# Substitutions in a minibinder against an AAA-type ATPase domain

The target is an ATPase AAA-type core domain-containing protein from Fundidesulfovibrio magnetotacticus.

Target sequence: MHLHPSAQVHVVETLAYLLKMNHKVVITTHSPFILYVINNLIQAHIAYDGNPPEGEFSINPDHVAAYCMGADEPDIVDKDTKLLKLDEIDNVLDAIGREFYDLMNRDIRKHG

Starting 66-residue binder: SAARRAAVIALADRVLAEAGGRPPLLIVVVPPEEDEDEDAPAVTAEPRPGPGSEDGVPDYLLVTVN

The two are predicted to dock like this:
Amino acid sequence: MHLHPSAQVHVVETLAYLLKMNHKVVITTHSPFILYVINNLIQAHIAYDGNPPEGEFSINPDHVAAYCMGADEPDIVDKDTKLLKLDEIDNVLDAIGREFYDLMNRDIRKHG
Amino acid sequence: SAARRAAVIALADRVLAEAGGRPPLLIVVVPPEEDEDEDAPAVTAEPRPGPGSEDGVPDYLLVTVN
Repeated sequence: MHLHPSAQVHVVETLAYLLKMNHKVVITTHSPFILYVINNLIQAHIAYDGNPPEGEFSINPDHVAAYCMGADEPDIVDKDTKLLKLDEIDNVLDAIGREFYDLMNRDIRKHG
Repeated sequence: SAARRAAVIALADRVLAEAGGRPPLLIVVVPPEEDEDEDAPAVTAEPRPGPGSEDGVPDYLLVTVN
């Protein structure tokens, strides 16, 4: 079972709301779409100087920490743009998608 | 996934201890597991105590998106 893209948007919007209500949130995901939506809300914060139009969501990047487990560079927040580094995420997902790799082979190679 | 959940919780505890009084959003990108959770919900949310919580009062929300 997997979450539809529209529901993933609602999840991120709910996170943005909870943050504005001063709640702390830790989210785990393997969905790059979640990360793209988060970046859109960070961009909304930047574009509106933290004052988005009524009914629109934003995320203040000063309150965001992001880590990619298993990556060579686990901190994925770009210090210059304040956005998540999505090319790093694409690399991790490519590795996982290819990670059917030898583990799924009938024959686990022995490397001593 | 229990070891992964424990690692995520340990990371959250460290970040919250260093947050300096501002509520953080901590995003942890994890690879998909090849697990066979037949009944796993698509999204779960779990209130958790933080490292500064003296009475076990919930401090942050752990959200897992499968």

All structures and outcomes here are model predictions, and none is an experimental result.

## Trial 1: Val8Ala and Val63Gln

The binder bearing Val8Ala and Val63Gln is predicted to stick to the target far worse than the starting design, which remains the incumbent. In the binder's first helix, Ala8 still meets target Thr28 but loses target Met69. In its third strand, Gln63 keeps the backbone hydrogen bonds to target Val26 and Thr28 but gives up target Ile27. Either loss of nonpolar contact could be responsible.

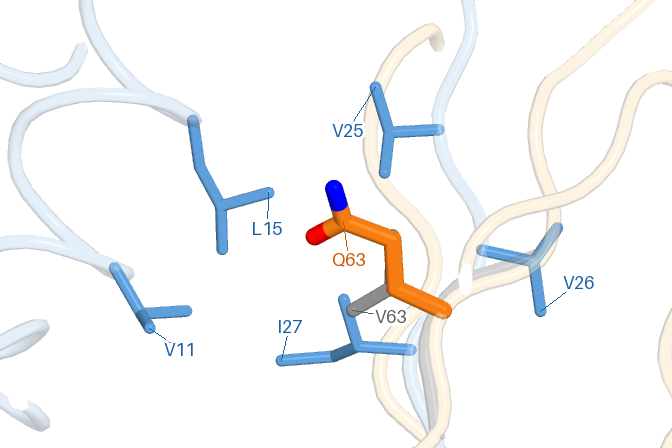
Val63Gln near target Val25, Val26 and Ile27, with the old side chain gray, the new one orange and target residues blue. Throughout, dashed lines are the polar contacts of just the one model drawn; only those that persist from model to model count as bonds in the text.

## Trial 2: Arg22Ser, Pro24Leu and Ala42Pro

What Arg22Ser, Pro24Leu and Ala42Pro produce is tighter predicted binding, and all three enter the incumbent. Loop residue Ser22 hydrogen-bonds to target Lys24 through the backbone, where arginine had no stable partner. In the first strand, Leu24 adds a backbone bond to target His23, plausibly because leucine has the amide hydrogen that proline lacks. Pro42, like alanine, lies against target Met1 and Leu3. Their separate contributions are unknown.

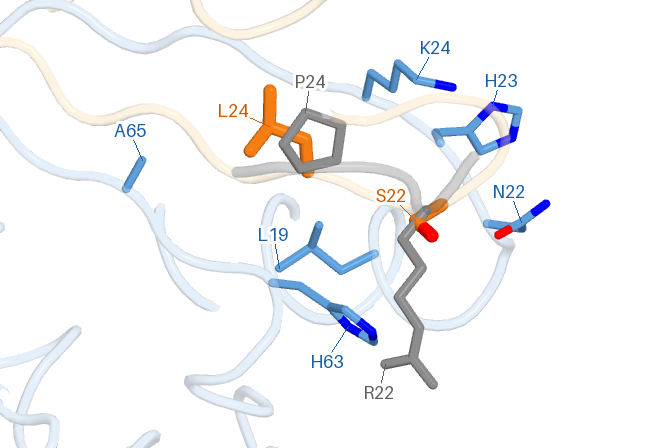
Pro24Leu and Arg22Ser with target Asn22, His23, Lys24 and His63.

## Trial 3: Val29Ala and Asn66Trp

All told, the Val29Ala/Asn66Trp variant is expected to bind more weakly than the incumbent and is dropped. At the end of the first strand, Ala29 retains target Cys68 but no longer reaches target Leu35. Terminal Trp66 rests on target His30, which asparagine only grazed. The smaller side chain at 29 may leave a hydrophobic site underfilled, though tryptophan could share the blame.

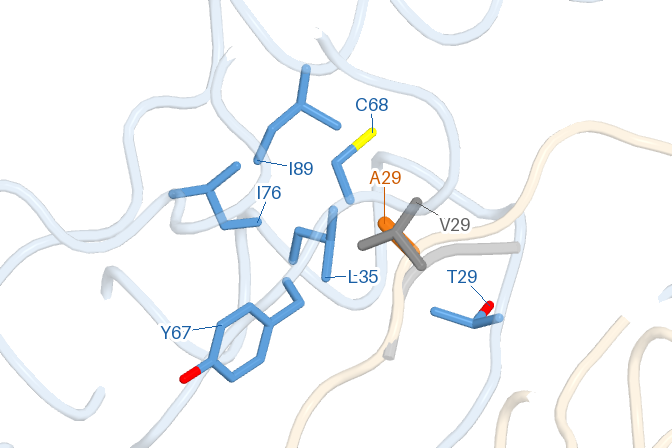
Val29Ala with target Leu35, Tyr67 and Cys68.

## Trial 4: Gly21Asp and Val30Ile

Gly21Asp with Val30Ile is predicted to be roughly affinity-neutral, so the incumbent stands. Both lie in binder loops. Asp21, like glycine, only brushes target Asn22 and Lys24, forming no salt bridge. Ile30 keeps target Met69 and the backbone bond to target Thr29, but loses packing against target Thr28 and Thr29 at no evident cost.

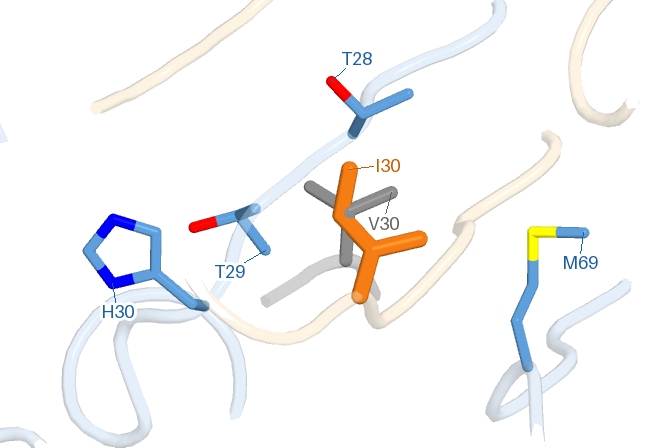
Val30Ile with target Thr28, Thr29 and Met69.

## Trial 5: Leu24Phe, Val29Phe and Val43Glu

With Leu24Phe, Val29Phe and Val43Glu, the binder is modelled as sticking less well than the incumbent, which is retained. Phe24 loses the backbone bond to target His23. Phe29 keeps target Leu35 and Cys68 and spreads across target Thr29 to Pro32. In the second strand, Glu43 leaves target Leu3, a nonpolar partner ill suited to a carboxylate. The losses may outweigh the broader contact at 29.

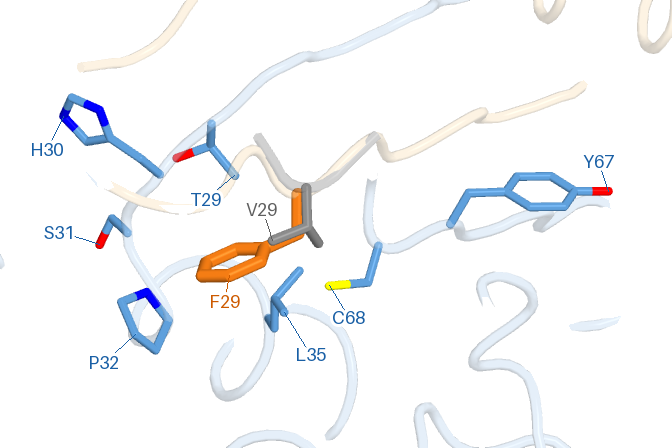
Val29Phe with target Thr29, His30, Ser31, Pro32, Leu35 and Cys68.

## Trial 6: Val43Phe and Leu62Phe

Val43Phe and Leu62Phe leave predicted binding essentially unaltered and are not adopted. Phe43 reaches target Val11 as well as Leu3, and third-strand Phe62 covers target Thr28 as well as Val26. Both sites appear to have room for a ring, yet the added contact brings no clear benefit.

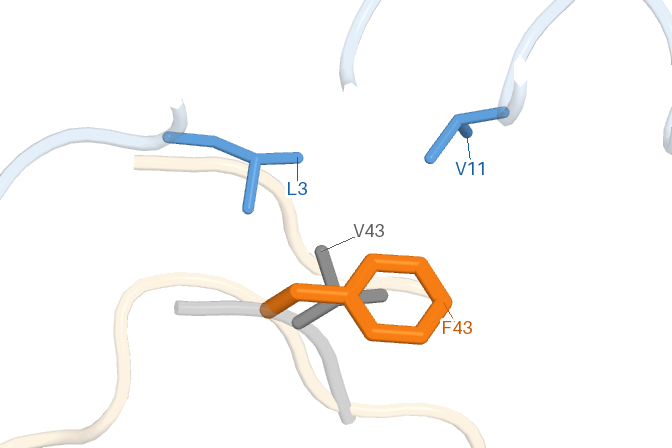
Val43Phe with target Leu3 and Val11.

## Trial 7: Ile27Ser and Val63Ser

The Ile27Ser/Val63Ser variant is computed to bind far more weakly and is discarded. The model cannot place it reliably on the target, so its contacts are unknown. In the incumbent, first-strand Ile27 nestles among target Ile27, Ile38, Ala66 and Leu84, while Val63 also meets target Ile27. Small, polar serines probably strip this hydrophobic cluster from both sides.

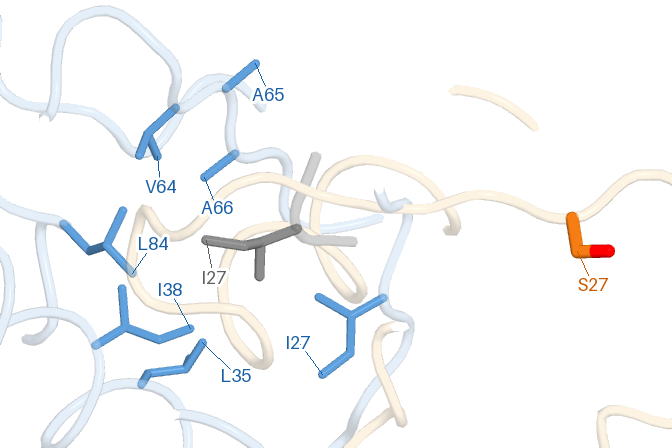
Ile27Ser, with the variant superposed on the incumbent's pose, near target Ile27, Ile38, Ala66 and Leu84.

## Trial 8: Val8Tyr, Leu11Trp and Leu24Tyr

The prediction for Val8Tyr, Leu11Trp and Leu24Tyr is strongly affinity-reducing, and none is kept. On the helix, Tyr8 trades target Thr28 for Met69, and Trp11 retains leucine's partner, target Tyr67. Tyr24 turns from target Lys24 to His63 and loses the backbone bond to target His23. The bulky rings may disturb how the helix and strand are seated.

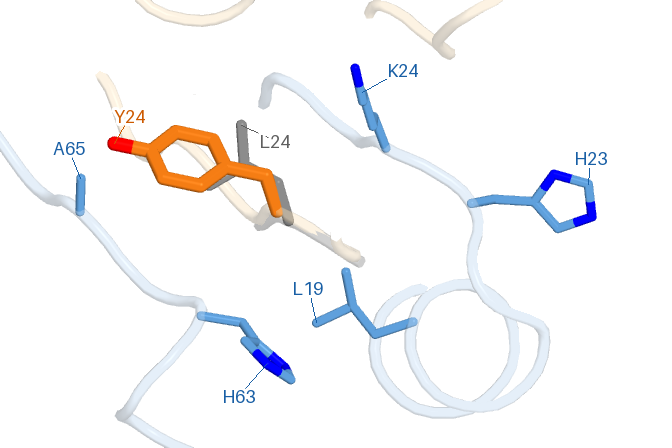
Leu24Tyr with target His23, Lys24 and His63.

## Trial 9: Val29Phe, Pro32Asn and Asp59Tyr

Carrying Val29Phe, Pro32Asn and Asp59Tyr, the binder is expected to stick about as well as the incumbent, which stays. Phe29 again spreads over target Thr29 to Pro32, now also reaching target Ile89. Loop residue Asn32 loses proline's contact with target His30, and third-strand Tyr59 forfeits the salt bridge to target Lys24. Either those contacts are dispensable or Phe29 compensates. The result suggests that trial 5's penalty arises at 24 or 43.

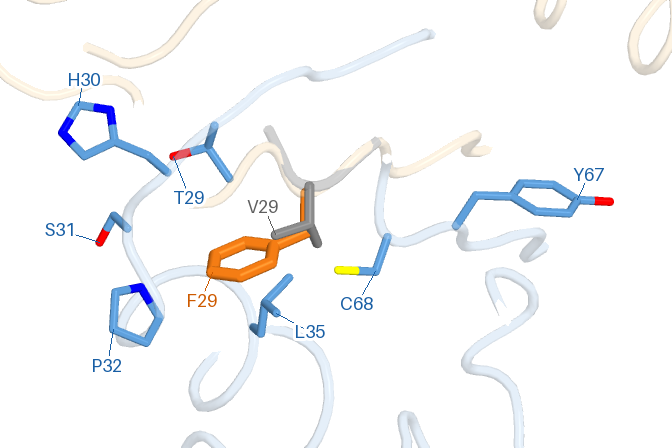
Val29Phe beside target Thr29 to Pro32, Leu35 and Cys68.

## Trial 10: Pro23Ser, Leu24Ser and Val28Ala

Weaker predicted binding follows from Pro23Ser, Leu24Ser and Val28Ala, leaving the incumbent in place. In the loop, Ser23 gives up proline's close fit against target Leu19, Asn22 and His63. Ser24 no longer rests on target Lys24, and its backbone bonds to target His63 instead of His23. First-strand Ala28 preserves its backbone bonds and its contact with target Met69. Reduced nonpolar surface is a plausible cause.

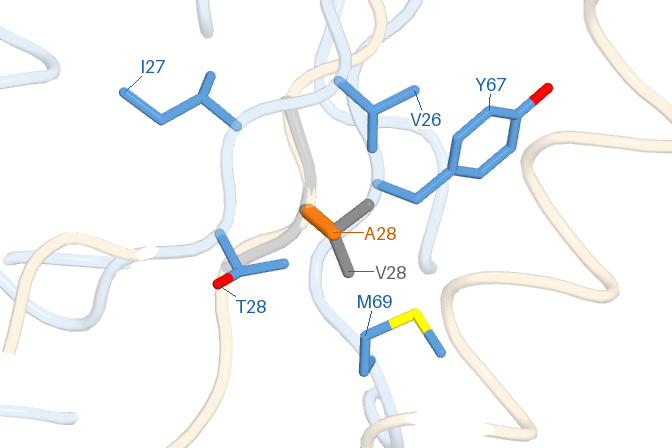
Val28Ala with target Ile27, Thr28 and Met69.

## Trial 11: Pro23Asn, Val28Tyr and Asp59Trp

Overall, the Pro23Asn/Val28Tyr/Asp59Trp variant binds far more weakly in the model and is set aside. Asn23 replaces packing against target Leu19 with a hydrogen bond to its backbone. Tyr28 extends to target Val26 and Tyr67, while Trp59 exchanges the salt bridge with target Lys24 for contact with target His23. Binder Leu24 also loses target His23 and Lys24, hinting that the start of the strand is displaced.

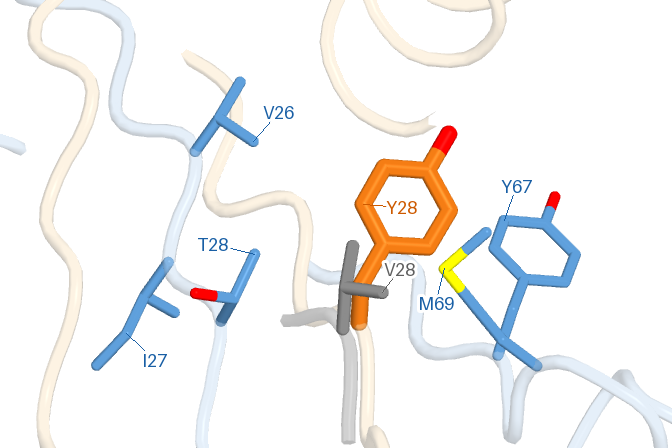
Val28Tyr with target Val26, Tyr67 and Met69.

## Trial 12: Leu24Ile, Val29Arg and Pro32Asp

Leu24Ile, Val29Arg and Pro32Asp are together computed to be about affinity-neutral and are not carried forward. Ile24 stays against target Lys24 but lacks the bond to target His23, so that bond seems not to be essential. Arg29 keeps target Leu35 and Cys68, presumably through its aliphatic stem. Asp32 remains on target His30 and adds a hydrogen bond to it.

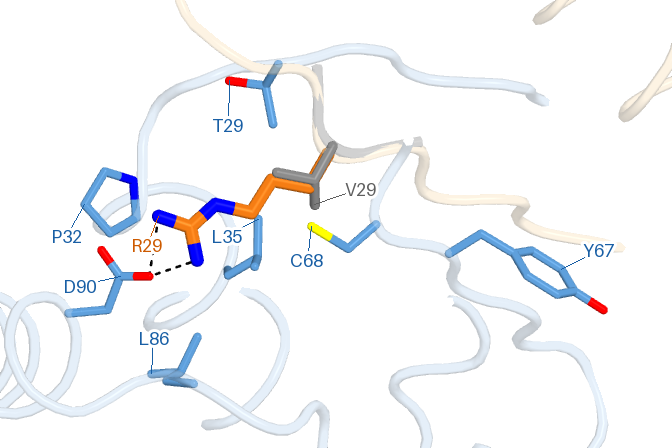
Val29Arg with target Leu35, Tyr67 and Cys68.

## Trial 13: Val30Ile and Val43Phe

The binder with Val30Ile and Val43Phe is predicted to hold the target much as the incumbent does, and does not replace it. Ile30 retains target Thr28 and Met69 but loses packing against target Thr29, while Phe43 again adds target Val11. As in trials 4 and 6, these larger hydrophobic side chains seem tolerated without being rewarded.

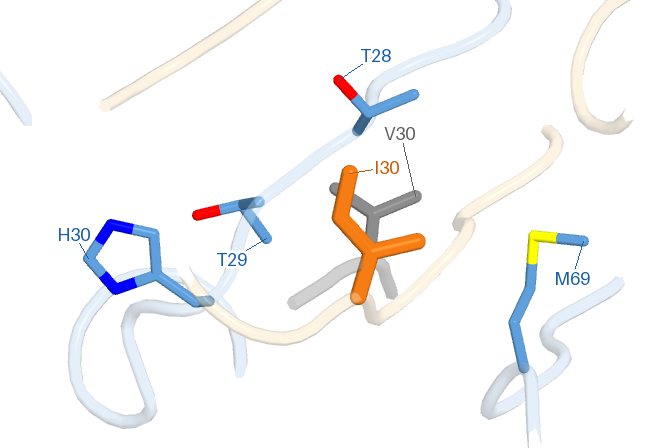
Val30Ile beside target Thr28, Thr29 and Met69.

## Trial 14: Pro31Arg and Leu62Phe

Pro31Arg and Leu62Phe yield tighter predicted binding, and this variant becomes the incumbent. Loop residue Pro31 only skimmed target His30, whereas the long Arg31 side chain lies against Ile96 in a target helix. Phe62 again adds target Thr28 to Val26. Since Phe62 gave no clear gain alongside Phe43, Arg31 is the likelier contributor, but neither is tested alone.

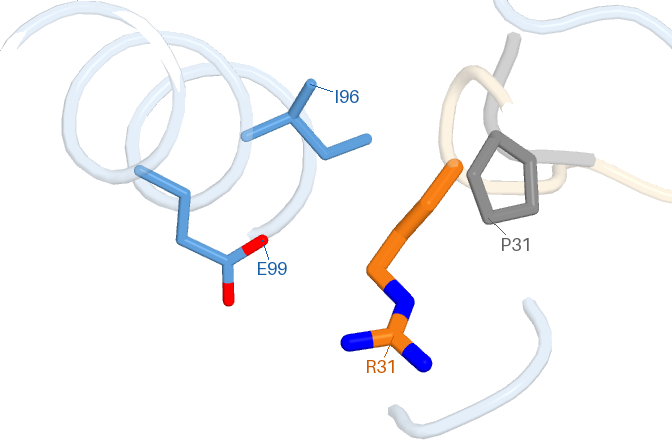
Pro31Arg with target Ile96 and Glu99.

## Trial 15: Val8Phe, Leu24Phe and Leu26Met

On balance, the Val8Phe/Leu24Phe/Leu26Met variant is expected to bind far more weakly than the new incumbent and is rejected. Phe8 keeps target Thr28 and Met69. Phe24 retains its backbone bonds but shifts from target Lys24 to His63 and Ala65, and first-strand Met26 loses target Ala65. These modest changes do not readily explain so large a drop.

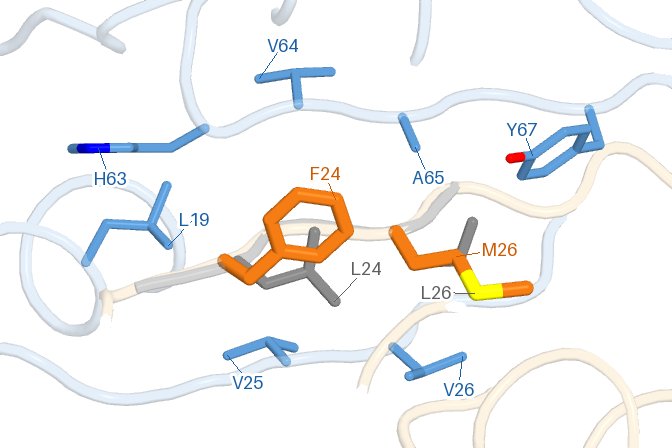
Leu26Met and Leu24Phe with target Val26, His63, Ala65 and Tyr67.

## Trial 16: Val8Arg, Ala19Pro and Arg31Gly

The modelled effect of Val8Arg, Ala19Pro and Arg31Gly is strongly affinity-reducing, so the incumbent is unchanged. Arg8 keeps target Thr28 but loses Met69, and Gly31 has no side chain to reach target Ile96. Pro19 gives up a faint contact with target Lys24 and may distort the end of the binder's helix, since binder Leu16 and Gly20 also let go of that lysine.

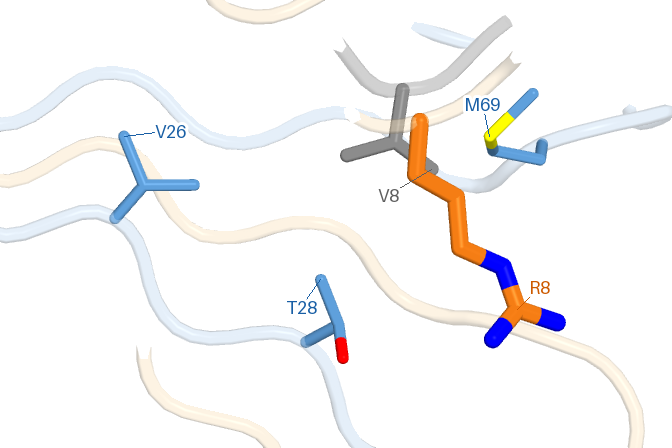
Val8Arg with target Val26, Thr28 and Met69.

## Trial 17: Val30Ala and Pro32Val

Bearing Val30Ala and Pro32Val, the binder is predicted to stick less well than the incumbent, which is kept. Ala30 preserves the backbone bond to target Thr29 but loses all packing against target Thr28, Thr29 and Met69. Val32 still meets target His30. Binder Val8 also loses target Thr28 and Met69, suggesting that a branched side chain at 30 supports this patch.

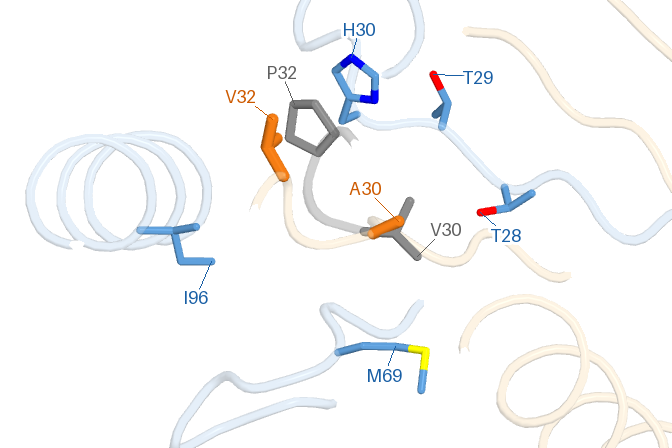
Val30Ala and Pro32Val with target Thr28, Thr29, His30 and Met69.

## The final design and what the target favors

The best design is that of trial 14, carrying Arg22Ser, Pro24Leu, Pro31Arg, Ala42Pro and Leu62Phe. It is predicted to bind far better than the start, with a confidently modelled interface.

Final sequence: SAARRAAVIALADRVLAEAGGSPLLLIVVVRPEEDEDEDAPPVTAEPRPGPGSEDGVPDYLFVTVN

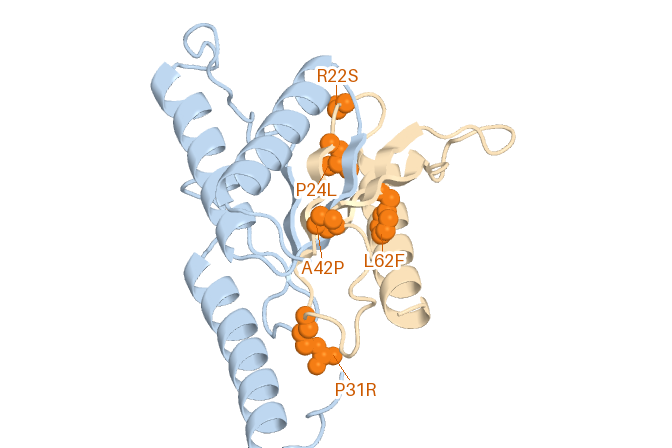
The final complex, with the target pale blue, the binder pale orange and side chains that differ from the start as orange spheres.

The predictions favor a binder that completes the target's β-sheet. Binder residues 24 to 30 hydrogen-bond through the backbone between target segments His23 to Thr29 and His63 to Met69, while binder residues 61 to 65 pair with target Lys24 to Thr28. Hydrophobic side chains line these strands: Leu25, Leu26, Val28 and especially Ile27 and Val63, which share target Ile27.

Because substitutions always come in groups, preferences at single positions are inferences. The predictions favor valine at 8, proline at 23, leucine or isoleucine at 24, and valine or isoleucine at 30. Position 29 seems to need enough length to reach target Leu35, with valine, phenylalanine and arginine all tolerated. Position 43 accepts valine or phenylalanine, and 62 leucine or phenylalanine. Ser22 beside target Lys24, Arg31 against target Ile96 and Pro42 against target Met1 and Leu3 accompany the predicted gains.

The predictions argue against polar residues at 27 and 63, alanine at 29 or 30, aromatic rings at 24, glutamate at 43, proline at 19, and each replacement tried at 8, 23 and 28. Extra contacts from a larger side chain do not by themselves promise tighter predicted binding.